# Design review: an antibody Fv against a Pseudomonadota tail assembly chaperone

Target, a tail assembly chaperone or one domain of it: MFQIAGQSDQIKYPVKVQFTEESGKTATKTFTAHFPRLPQSEIDDLVSRAKPADSANPLGVDDRLTDDELARKILIGWDDVTDDQGQPVEFSPAMRDKLLDIHPVRPSVIAAWFEQITGGKRKN

Starting Fv: VH: EVQLVESGGGLVQPGGSLRLSCAASGFTLSGYIIHWVRQAPGKGLEWVASIIPELGITYYADSVKGRFTISADTSKNTAYLQMNSLRAEDTAVYYCARFQGYALEYWGQGTLVTVSS VL: DIQMTQSPSSLSASVGDRVTITCRASQRNSGDGNLAWYQQKPGKAPKLLIYSIDILQSGVPSRFSGSRSGTDFTLTISSLQPEDFATYYCQQYGFFSGSTFGQGTKVEIK

Predicted structure:
């Protein structure tokens, strides 16, 4: 039985971020992203508007989104993000932009969001 | 074992049509993005089209827009490339590949399409 | 459109040589974390070596490495082995959308 009920406007989902360590081995660090709970029609719209990373056409010319624009729209909060002293870093648009600029956080956030919207778990 | 197997290539005249298939095994298409990439004889790689089977959302290279259609049948775990109004410059080996979130990790062995009069 | 210019188009090298291959993007862009390197041998499909600029694909030898400086992306083979004679391609693309490959670099035995 499916019950129609009020739902949270956010979905908490793990983001796995892979780094190359000094040794040459890959390490994984994880934080919990907060993604918006969107109607399916809005999800389809966002994904359809995604554009190539190498495009010189900004959003508004052909109504497409860059990966950077998409990541900023979908990352609306987090848990388990700390500074170098282990203290929690509070979410803000300024801190979001700083976190997303740490390679490879941006592609990792988008990959986690894609996993969430497709209802499946993917192995990385 | 993850595998992608292309089929449906062959010889066709200019203006003709072909449908390529990409049969997937070892994973479910609905969780991934599938790409078609082609390679003309002696030339480099060229991205052609992509599909997100779960959402039915598609993307095309400018060189094939309006002529090619990518699709998927998740019940058969298979992606397709319908190629219409074929031209000589479409002659290539066509690969399908799975996007792992950052790059094309798994590739099929390719199927040859030859467009000649 | 952003183009990927790969250089050199070919090179000859001996086993044990250090080899570098460069891809240059025509513009700095927001998708710079989506660059990959592929190896292709004659009659075979491409094989992924490196993704996200510098992350080595599982099972790829550590002699391969990737790096970036501005709009220049570099694949390095620290000590060329007999099995490394192949054609190498770079690729840049967004997560959902299409992509651009470099023209390829053929590495031949001297």
């Amino acid at each position: 039985m499916f019950q129609i009920a009020g739902q949270s406007d956010q979905i908490k989902y793990p983001v796995k971020v892979q780094f190359t360590e000094e040794s040459g081995k890959t390490a994984t660090k994880t934080f919990t992203a907060h993604f918006p709970r969107l109607p399916q029609s809005e999800i389809d719209d966002l994904v359809s508007r995604a554009k190539p990373a190498d495009s010189a056409n900004p959003l508004g010319v052909d109504d497409r989104l860059t990966d950077d624009e998409l990541a900023r729209k979908i990352l609306i909060g987090w848990d388990d993000v700390t500074d170098d002293q282990g203290q929690p870093v509070e979410f803000s648009p300024a801190m979001r932009d700083k976190l997303l600029d740490i390679h490879p956080v941006r592609p990792s956030v988008i990959a986690a969001w894609f996993e969430q919207i497709t209802g499946g778990k993917r192995k990385n | 074992e993850v595998q992608l197997v292309e089929s449906g290539g062959g010889l066709v005249q200019p203006g003709g049509s072909l449908r390529l298939s990409c049969a997937a095994s070892g994973f479910t298409l609905s969780g991934y993005i599938i790409h078609w990439v082609r390679q003309a004889p002696g030339k480099g790689l060229e991205w052609v089209a992509s599909i997100i089977p779960e959402l039915g959302i598609t993307y095309y290279a400018d060189s094939v827009k309006g002529r090619f259609t990518i699709s998927a049948d998740t019940s058969k775990n298979t992606a397709y490339l319908q190629m219409n109004s074929l031209r000589a410059e479409d002659t290539a080996v066509y690969y399908c590949a799975r996007f792992q979130g950052y790059a094309l990790e798994y590739w099929g062995q390719g199927t040859l399409v030859t467009v000649s009069s | 459109d952003i183009q990927m210019t790969q250089s050199p188009s070919s090179l000859s090298a001996s086993v044990g040589d250090r080899v570098t291959i460069t891809c240059r993007a025509s513009q700095r862009n927001s998708g710079d974390g989506n660059l990959a390197w592929y190896q292709q041998k004659p009659g075979k499909a491409p094989k992924l070596l490196i993704y996200s600029i510098d992350i080595l694909q599982s099972g790829v030898p550590s002699r391969f490495s990737g790096s970036r400086s501005g709009t220049d992306f570099t694949l390095t083979i620290s000590s060329l082995q007999p099995e490394d004679f192949a054609t190498y391609y770079c690729q840049q693309y967004g997560f959902f959308s299409g992509s651009t490959f470099g023209q390829g670099t053929k590495v031949e035995i001297k």

The site centred on a nonpolar, largely helical surface formed by target Val47, Ala50, Leu70, Ile110, Ala111, Trp113 and Phe114. Around it lay the acidic Asp67 and Asp68, a stretch from His103 to Ser108, a strand carrying Gln18 and Thr20, and a basic loop from Lys121 to Lys123.

Binder residues are marked VH or VL, and unmarked residues belong to the target. Numbering runs sequentially along each chain. All structures and binding effects described here were computed, not measured. A script chose the substitutions, and each trial was built on and compared with the best design so far, called the parent.

## Trial 1

VH Gly31Ser, VH Ile33Ser and VH Tyr59Arg were evaluated together, and the result was a far looser predicted binder than the parent. In the parent, VH Ile33 rested against Phe114, VH Tyr59 hydrogen-bonded to the Val47 backbone, and VH Gly31 grazed Phe114, Thr118 and Arg122. The variant could not be placed reliably, so any explanation is an inference: serine probably covered Phe114 poorly, and a flexible arginine may not have reproduced the tyrosine's bond.

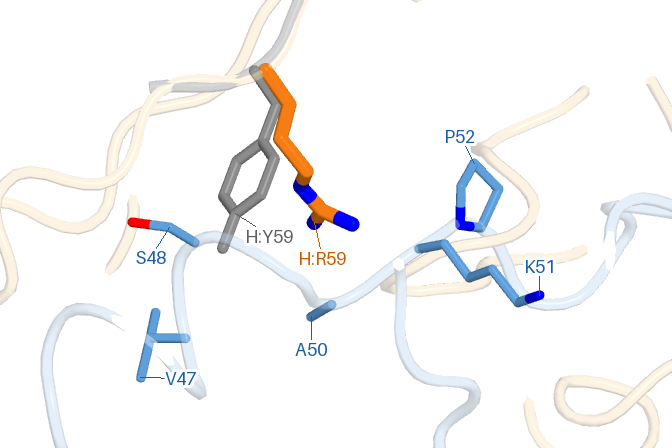
VH Tyr59Arg laid onto the parent's pose, with the old side chain gray, the new one orange, and target residues including Val47, Ser48 and Lys51 blue. Throughout, dashed lines are the polar contacts of just the one model drawn; the text goes by what most predictions agree on, which may be fewer bonds.

## Trial 2

Once VH Gly31Ala, VH Tyr32Phe and VH Leu55Val were made, the modelled interaction was severely undermined. VH Tyr32 had lain against Arg122 and VH Leu55 against Val47. Although the substitutions were conservative, no dependable complex emerged. Valine may have been too short to reach Val47, but its effect could not be separated from the lost hydroxyl or added methyl in CDR-H1.

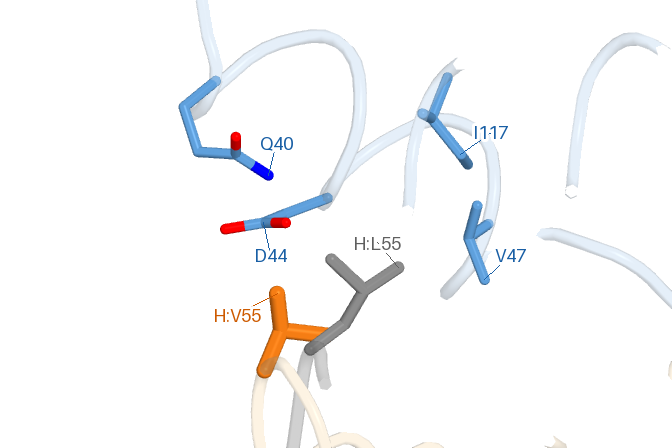
VH Leu55Val on the parent's pose, near target Asp44, Val47 and Ile117.

## Trial 3

Predicted affinity for the variant with VH Ser30Asp, VH Leu55Asp and VL Tyr51Phe fell sharply. Its placement was uncertain, but the parent's contacts suggested two costs. Aspartate put a charge where VH Leu55 had met the nonpolar Val47, and phenylalanine lacked the hydroxyl with which framework VL Tyr51 presumably made its hydrogen bond to Gln18. VH Ser30 had only brushed Thr118.

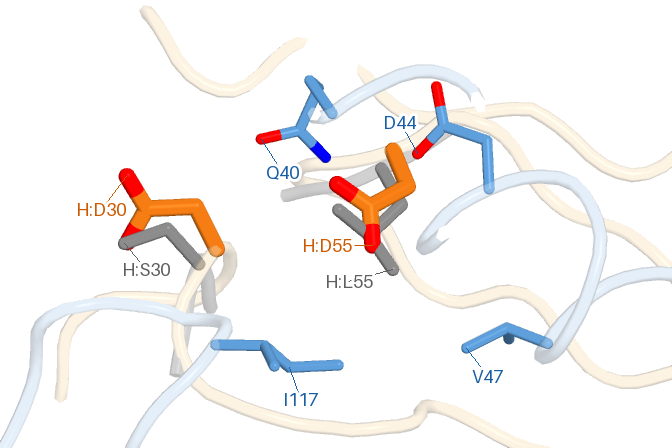
VH Leu55Asp and VH Ser30Asp on the parent's pose, with target Gln40, Asp44 and Val47.

## Trial 4

In this binder, VH Ile57Thr, VL Ile53Thr and VL Gly94Asn greatly reduced predicted binding. VH Ile57 had sat against Asp44, Val47 and Ser48, and VL Ile53 against His103, while VL Gly94 had skimmed Asp67. The new contacts could not be established. Threonine keeps isoleucine's branching but is smaller and more polar, which plausibly weakened the packing of both chains.

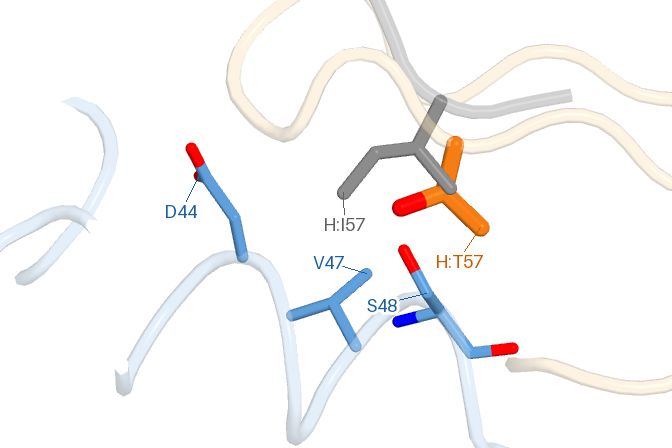
VH Ile57Thr on the parent's pose, beside target Asp44, Val47 and Ser48.

## Trial 5

With VH Ile52Thr, VH Ile57Phe, VL Ser30Thr and VL Ser52Arg, computed binding deteriorated markedly. No clear binding mode remained. Threonine may have weakened the contact of VH Ile52 with Phe114, and a rigid ring may have fitted poorly where VH Ile57 met the helix around Val47. VL Ser52 had bonded to His103 through its backbone, so arginine's effect was harder to infer, and VL Ser30 had no stable contact to lose.

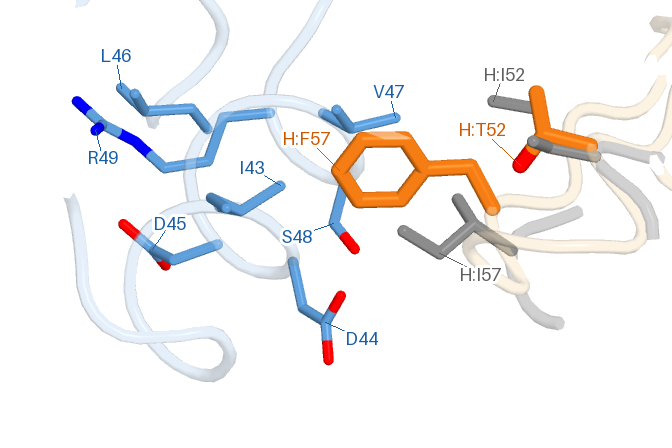
VH Ile57Phe and VH Ile52Thr on the parent's pose, with target Ile43 through Arg49.

## Trial 6

This trial tested VL Gly31Ser, VL Phe95Tyr and VL Phe96Arg, and the variant was predicted to bind much more loosely than the parent. The two CDR-L3 rings had covered the nonpolar centre: VL Phe95 met Ile110, Ala111 and Phe114, while VL Phe96 met Val47, Ala50, Leu70, Ile110, Trp113 and Phe114. Burying arginine's charge there was the likeliest problem, although no trustworthy structure was available to confirm it.

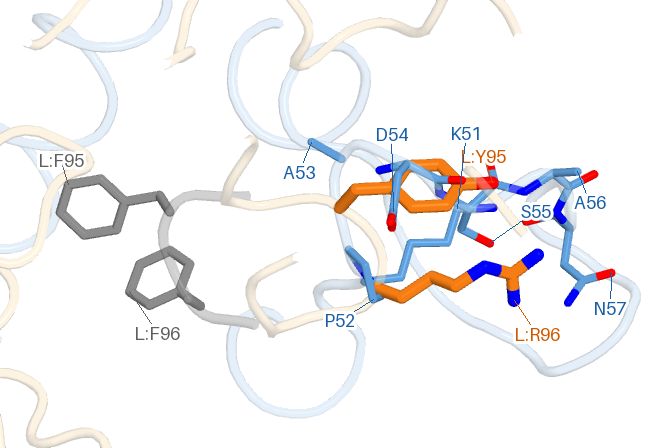
VL Phe96Arg and VL Phe95Tyr on the parent's pose, with target Lys51 through Asn57.

## Trial 7

After VL Asp32Gln, VL Ile53Arg and VL Phe96Met were introduced, the predicted interaction was greatly weakened and its geometry unresolved. Methionine is nonpolar but lacks the broad, rigid face of VL Phe96, so hydrophobicity alone may not have sufficed. Arginine could also have disturbed the contact of VL Ile53 with His103, and glutamine removed a negative charge that had lightly touched Arg106.

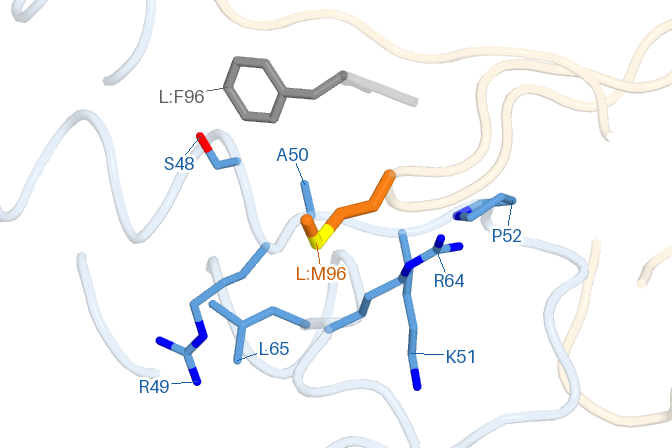
VL Phe96Met on the parent's pose, near target Ala50, Lys51 and Leu65.

## Trial 8

For the variant carrying VH Ile52Met, VL Ile53Ser, VL Ile55Asn and VL Thr100Lys, expected affinity dropped steeply. In CDR-L2, VL Ile53 had leaned on His103 and VL Ile55 on Gln18, and small polar replacements probably gave up that packing. Methionine also changed the shape that VH Ile52 had presented to Phe114, whereas VL Thr100 had made no regular contact. The variant had no reliable placement.

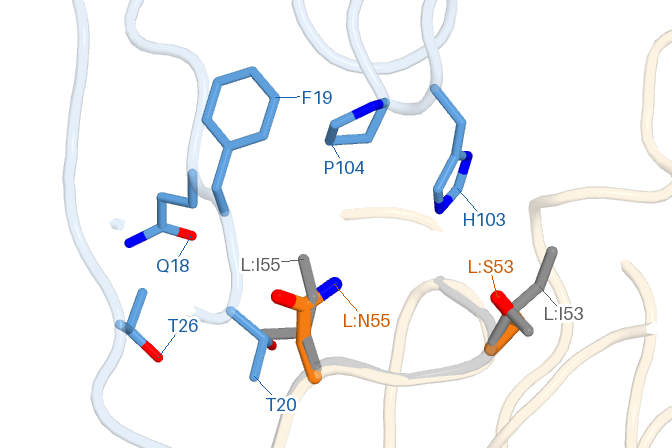
VL Ile55Asn and VL Ile53Ser on the parent's pose, with target Gln18, Thr20 and His103.

## Trial 9

Together, VL Ile53Arg, VL Phe95Leu and VL Ser97Thr cut modelled binding heavily, leaving the complex ill defined. Leucine may not have spanned Ile110, Ala111 and Phe114 as VL Phe95 had. However, arginine again replaced the isoleucine beside His103, and threonine added bulk where VL Ser97 met Lys51, so the need for a ring was not isolated.

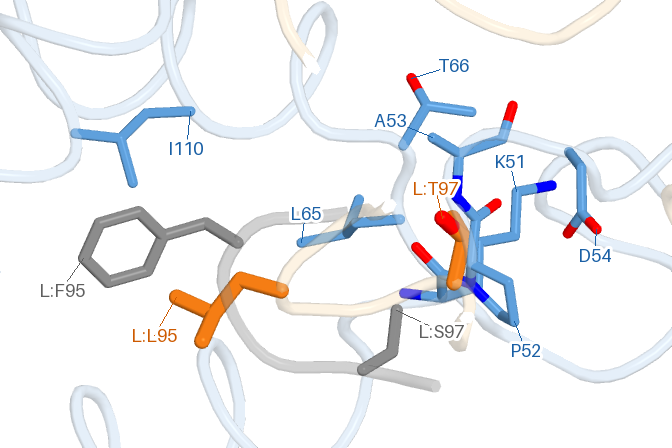
VL Phe95Leu and VL Ser97Thr on the parent's pose, with target Lys51, Pro52 and Ile110.

## Trial 10

With VH Gly31Leu, VH Tyr102Trp, VL Ser30Thr and VL Tyr93His, predicted binding became far worse than the parent's. VH Gly31 had made only glancing contacts, as had VH Tyr102 with Lys16, Pro107, Ser108 and Ala111, and neither VL residue had engaged the target consistently. Crowding by the larger side chains was possible, but the variant's position was uncertain and the contacts did not explain so large a loss.

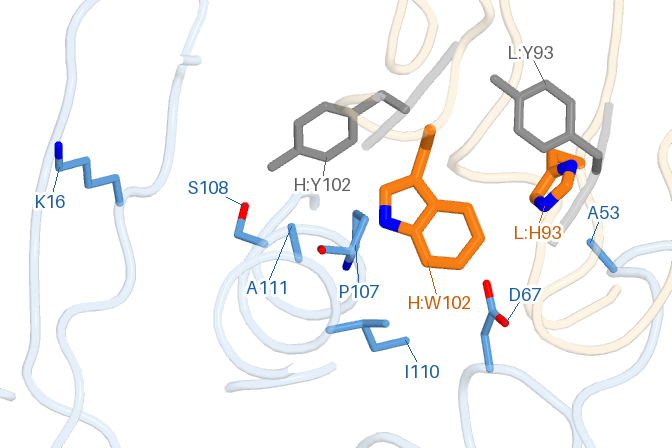
VH Tyr102Trp and VL Tyr93His on the parent's pose, with target Asp67, Pro107 and Ala111.

## Trial 11

VH Gln100Asp, VH Glu105Asp and VL Gly31Asp were evaluated, and the result was a tighter predicted binder, which became the parent. VL Gly31 had lacked a stable contact, whereas VL Asp31 lay against Asp67 and hydrogen-bonded to its backbone, despite bringing like charges close. Neighbouring VL Ser30 gained a hydrogen bond to Thr66 and contact with Asp68.

In CDR-H3, VH Gln100 had only brushed Arg122, while VH Asp100 bonded to it through its own backbone. VH position 105 stayed out of steady contact. The new hydrogen bonds at two edges of the site plausibly outweighed the repulsion, though no single substitution could be credited.

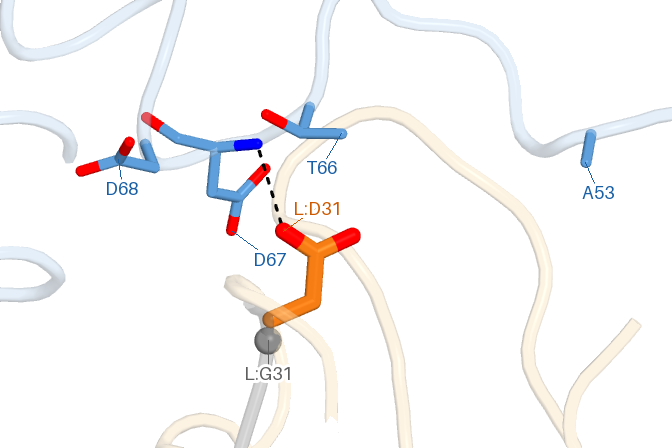
VL Gly31Asp with target Ala53, Thr66, Asp67 and Asp68.

## Trial 12

Once VH Ile52Val, VH Ile57Gly, VL Asp31Glu and VL Phe95Tyr were made, the computed interaction was badly undermined, with no dependable structure. The VH substitutions removed carbon from side chains that had met Phe114, Asp44 and Val47. The longer glutamate may have misplaced the bond to Asp67, and tyrosine may have pushed a hydroxyl toward Ile110 and Ala111. VL Phe95Tyr had also featured in trial 6, but never alone.

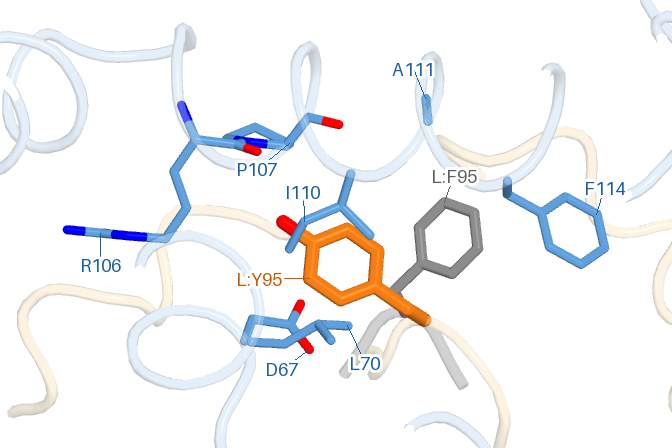
VL Phe95Tyr on the parent's pose, near target Asp67, Ile110, Ala111 and Phe114.

## Trial 13

Predicted affinity for the variant with VH Leu29Ile, VH Tyr102Phe, VL Asn29Ser and VL Gly33Asp went up, and all four were carried forward. Where VL Gly33 had skimmed His103, VL Asp33 nestled against His103 and Pro107 and formed a salt bridge with Arg106. VH Tyr102 had rested on Ala111, and VH Phe102 extended that contact to Pro107 and Ser108, perhaps because the ring settled closer without its hydroxyl.

VL Ser29 gained only a faint contact with Ala53, and VH position 29 had no consistent contact before or after. The salt bridge and broader ring packing were the likeliest contributors, but neither was tested separately.

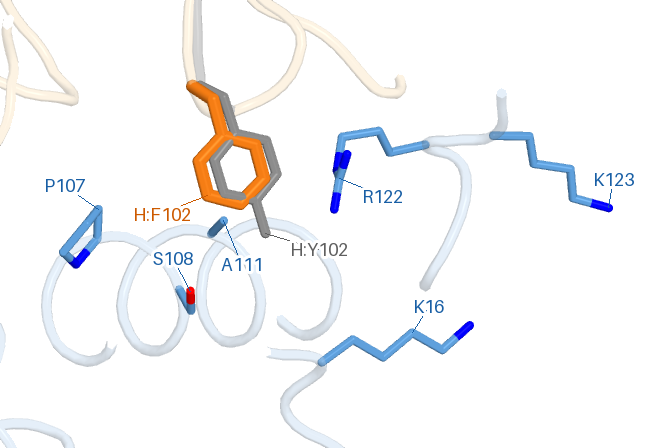
VH Tyr102Phe with target Pro107, Ser108 and Ala111.

## Trial 14

In this binder, VH Leu55Val, VH Gly56Asn, VH Ile57Gln and VL Ser30Val sharply reduced expected binding, and the Fv could not be positioned with confidence. Both CDR-H2 side chains that had packed around Val47 changed, one becoming shorter and the other polar. VH Gly56 had no regular contact but may have supported the loop's turn. Valine also lacked the hydroxyl through which VL Ser30 presumably bonded to Thr66.

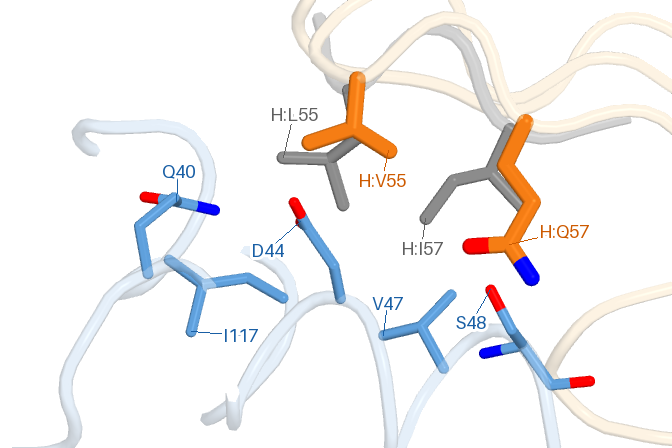
VH Ile57Gln and VH Leu55Val on the parent's pose, with target Asp44, Val47 and Ser48.

## Trial 15

With VH Tyr32Trp, VL Asp33Leu, VL Tyr51Leu and VL Phe96Tyr, modelled binding deteriorated severely, and no reliable arrangement was found. The leucines could supply neither the salt bridge from VL Asp33 to Arg106 nor the hydrogen bond from VL Tyr51 to Gln18. VL Tyr96 probably brought a hydroxyl into the nonpolar centre. Tryptophan may also have disrupted the contact of VH Tyr32 with Arg122 and its bond to the Lys123 backbone.

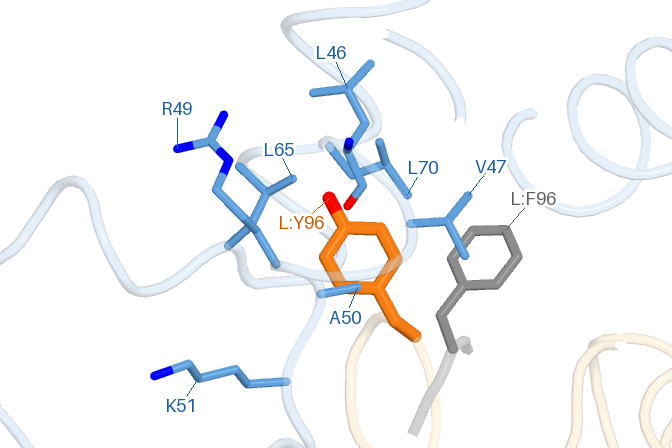
VL Phe96Tyr on the parent's pose, near target Val47, Ala50 and Leu70.

## Trial 16

This trial tested VH Phe102His, VH Ala103Gly, VL Asp32Asn and VL Ile53Val, and the variant was predicted to bind about as tightly as the parent, which was retained. VH His102 gave up the packing with Pro107, Ser108 and Ala111 and merely grazed Gln18, while VL Val53 kept the His103 contact. Neither of the other positions engaged the target steadily, before or after.

Elsewhere, VL Ser30 exchanged its bond to Thr66 for one to the Asp68 backbone and gained contact with Arg106. VH Leu55 lost its Val47 contact, and VL Phe95 its backbone bond to Asp67. The gains may have offset the losses, but the contacts did not fully explain the even result.

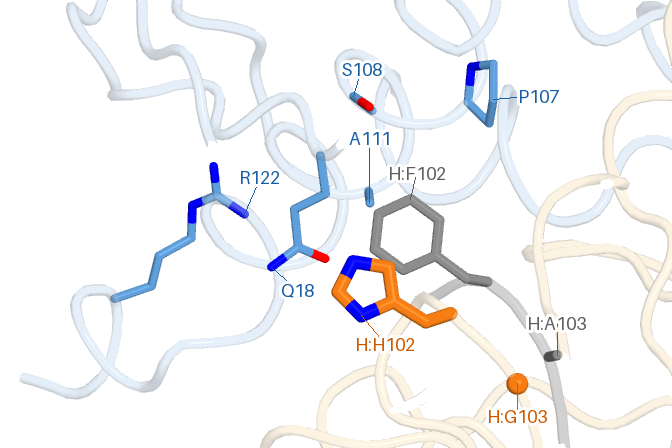
VH Phe102His and VH Ala103Gly with target Gln18, Pro107, Ser108 and Ala111.

## The final design

The best design came from trial 13 and was predicted to bind far better than the start, in a confidently modelled complex. It carried VH Leu29Ile, VH Gln100Asp, VH Tyr102Phe, VH Glu105Asp, VL Asn29Ser, VL Gly31Asp and VL Gly33Asp.

Final Fv: VH: EVQLVESGGGLVQPGGSLRLSCAASGFTISGYIIHWVRQAPGKGLEWVASIIPELGITYYADSVKGRFTISADTSKNTAYLQMNSLRAEDTAVYYCARFDGFALDYWGQGTLVTVSS VL: DIQMTQSPSSLSASVGDRVTITCRASQRSSDDDNLAWYQQKPGKAPKLLIYSIDILQSGVPSRFSGSRSGTDFTLTISSLQPEDFATYYCQQYGFFSGSTFGQGTKVEIK

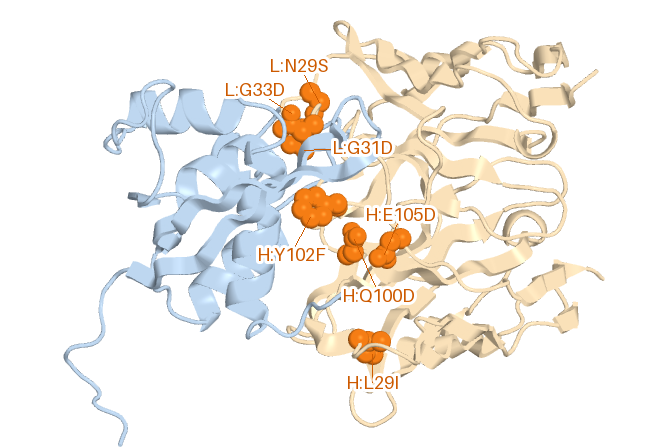
The whole final complex, with the target pale blue, the binder pale orange and side chains that differ from the start as orange spheres.

## What the target wants from a binder

The predictions favored an intact nonpolar centre: VL Phe95 and VL Phe96 over the helices, VH Ile33 and VH Ile52 on Phe114, and VH Leu55 and VH Ile57 around Val47. The best design also kept VH Tyr32, VH Tyr59 and VL Tyr51 as hydrogen-bond partners. A branched aliphatic residue appeared to suit VL position 53, beside His103.

Predicted gains came with new contacts at the rim: VL Asp31 at the Asp67 backbone, VL Asp33 opposite Arg106, VH Asp100 by Arg122, and VH Phe102 over Pro107 and Ala111, although histidine was tolerated there in one combination.

The predictions disfavored combinations that put charges or hydroxyls on the central nonpolar side chains, removed the CDR-L3 rings, reshaped the CDR-H2 aliphatic residues or enlarged VH Gly31. Because every trial changed several residues, these preferences remain inferences about individual positions.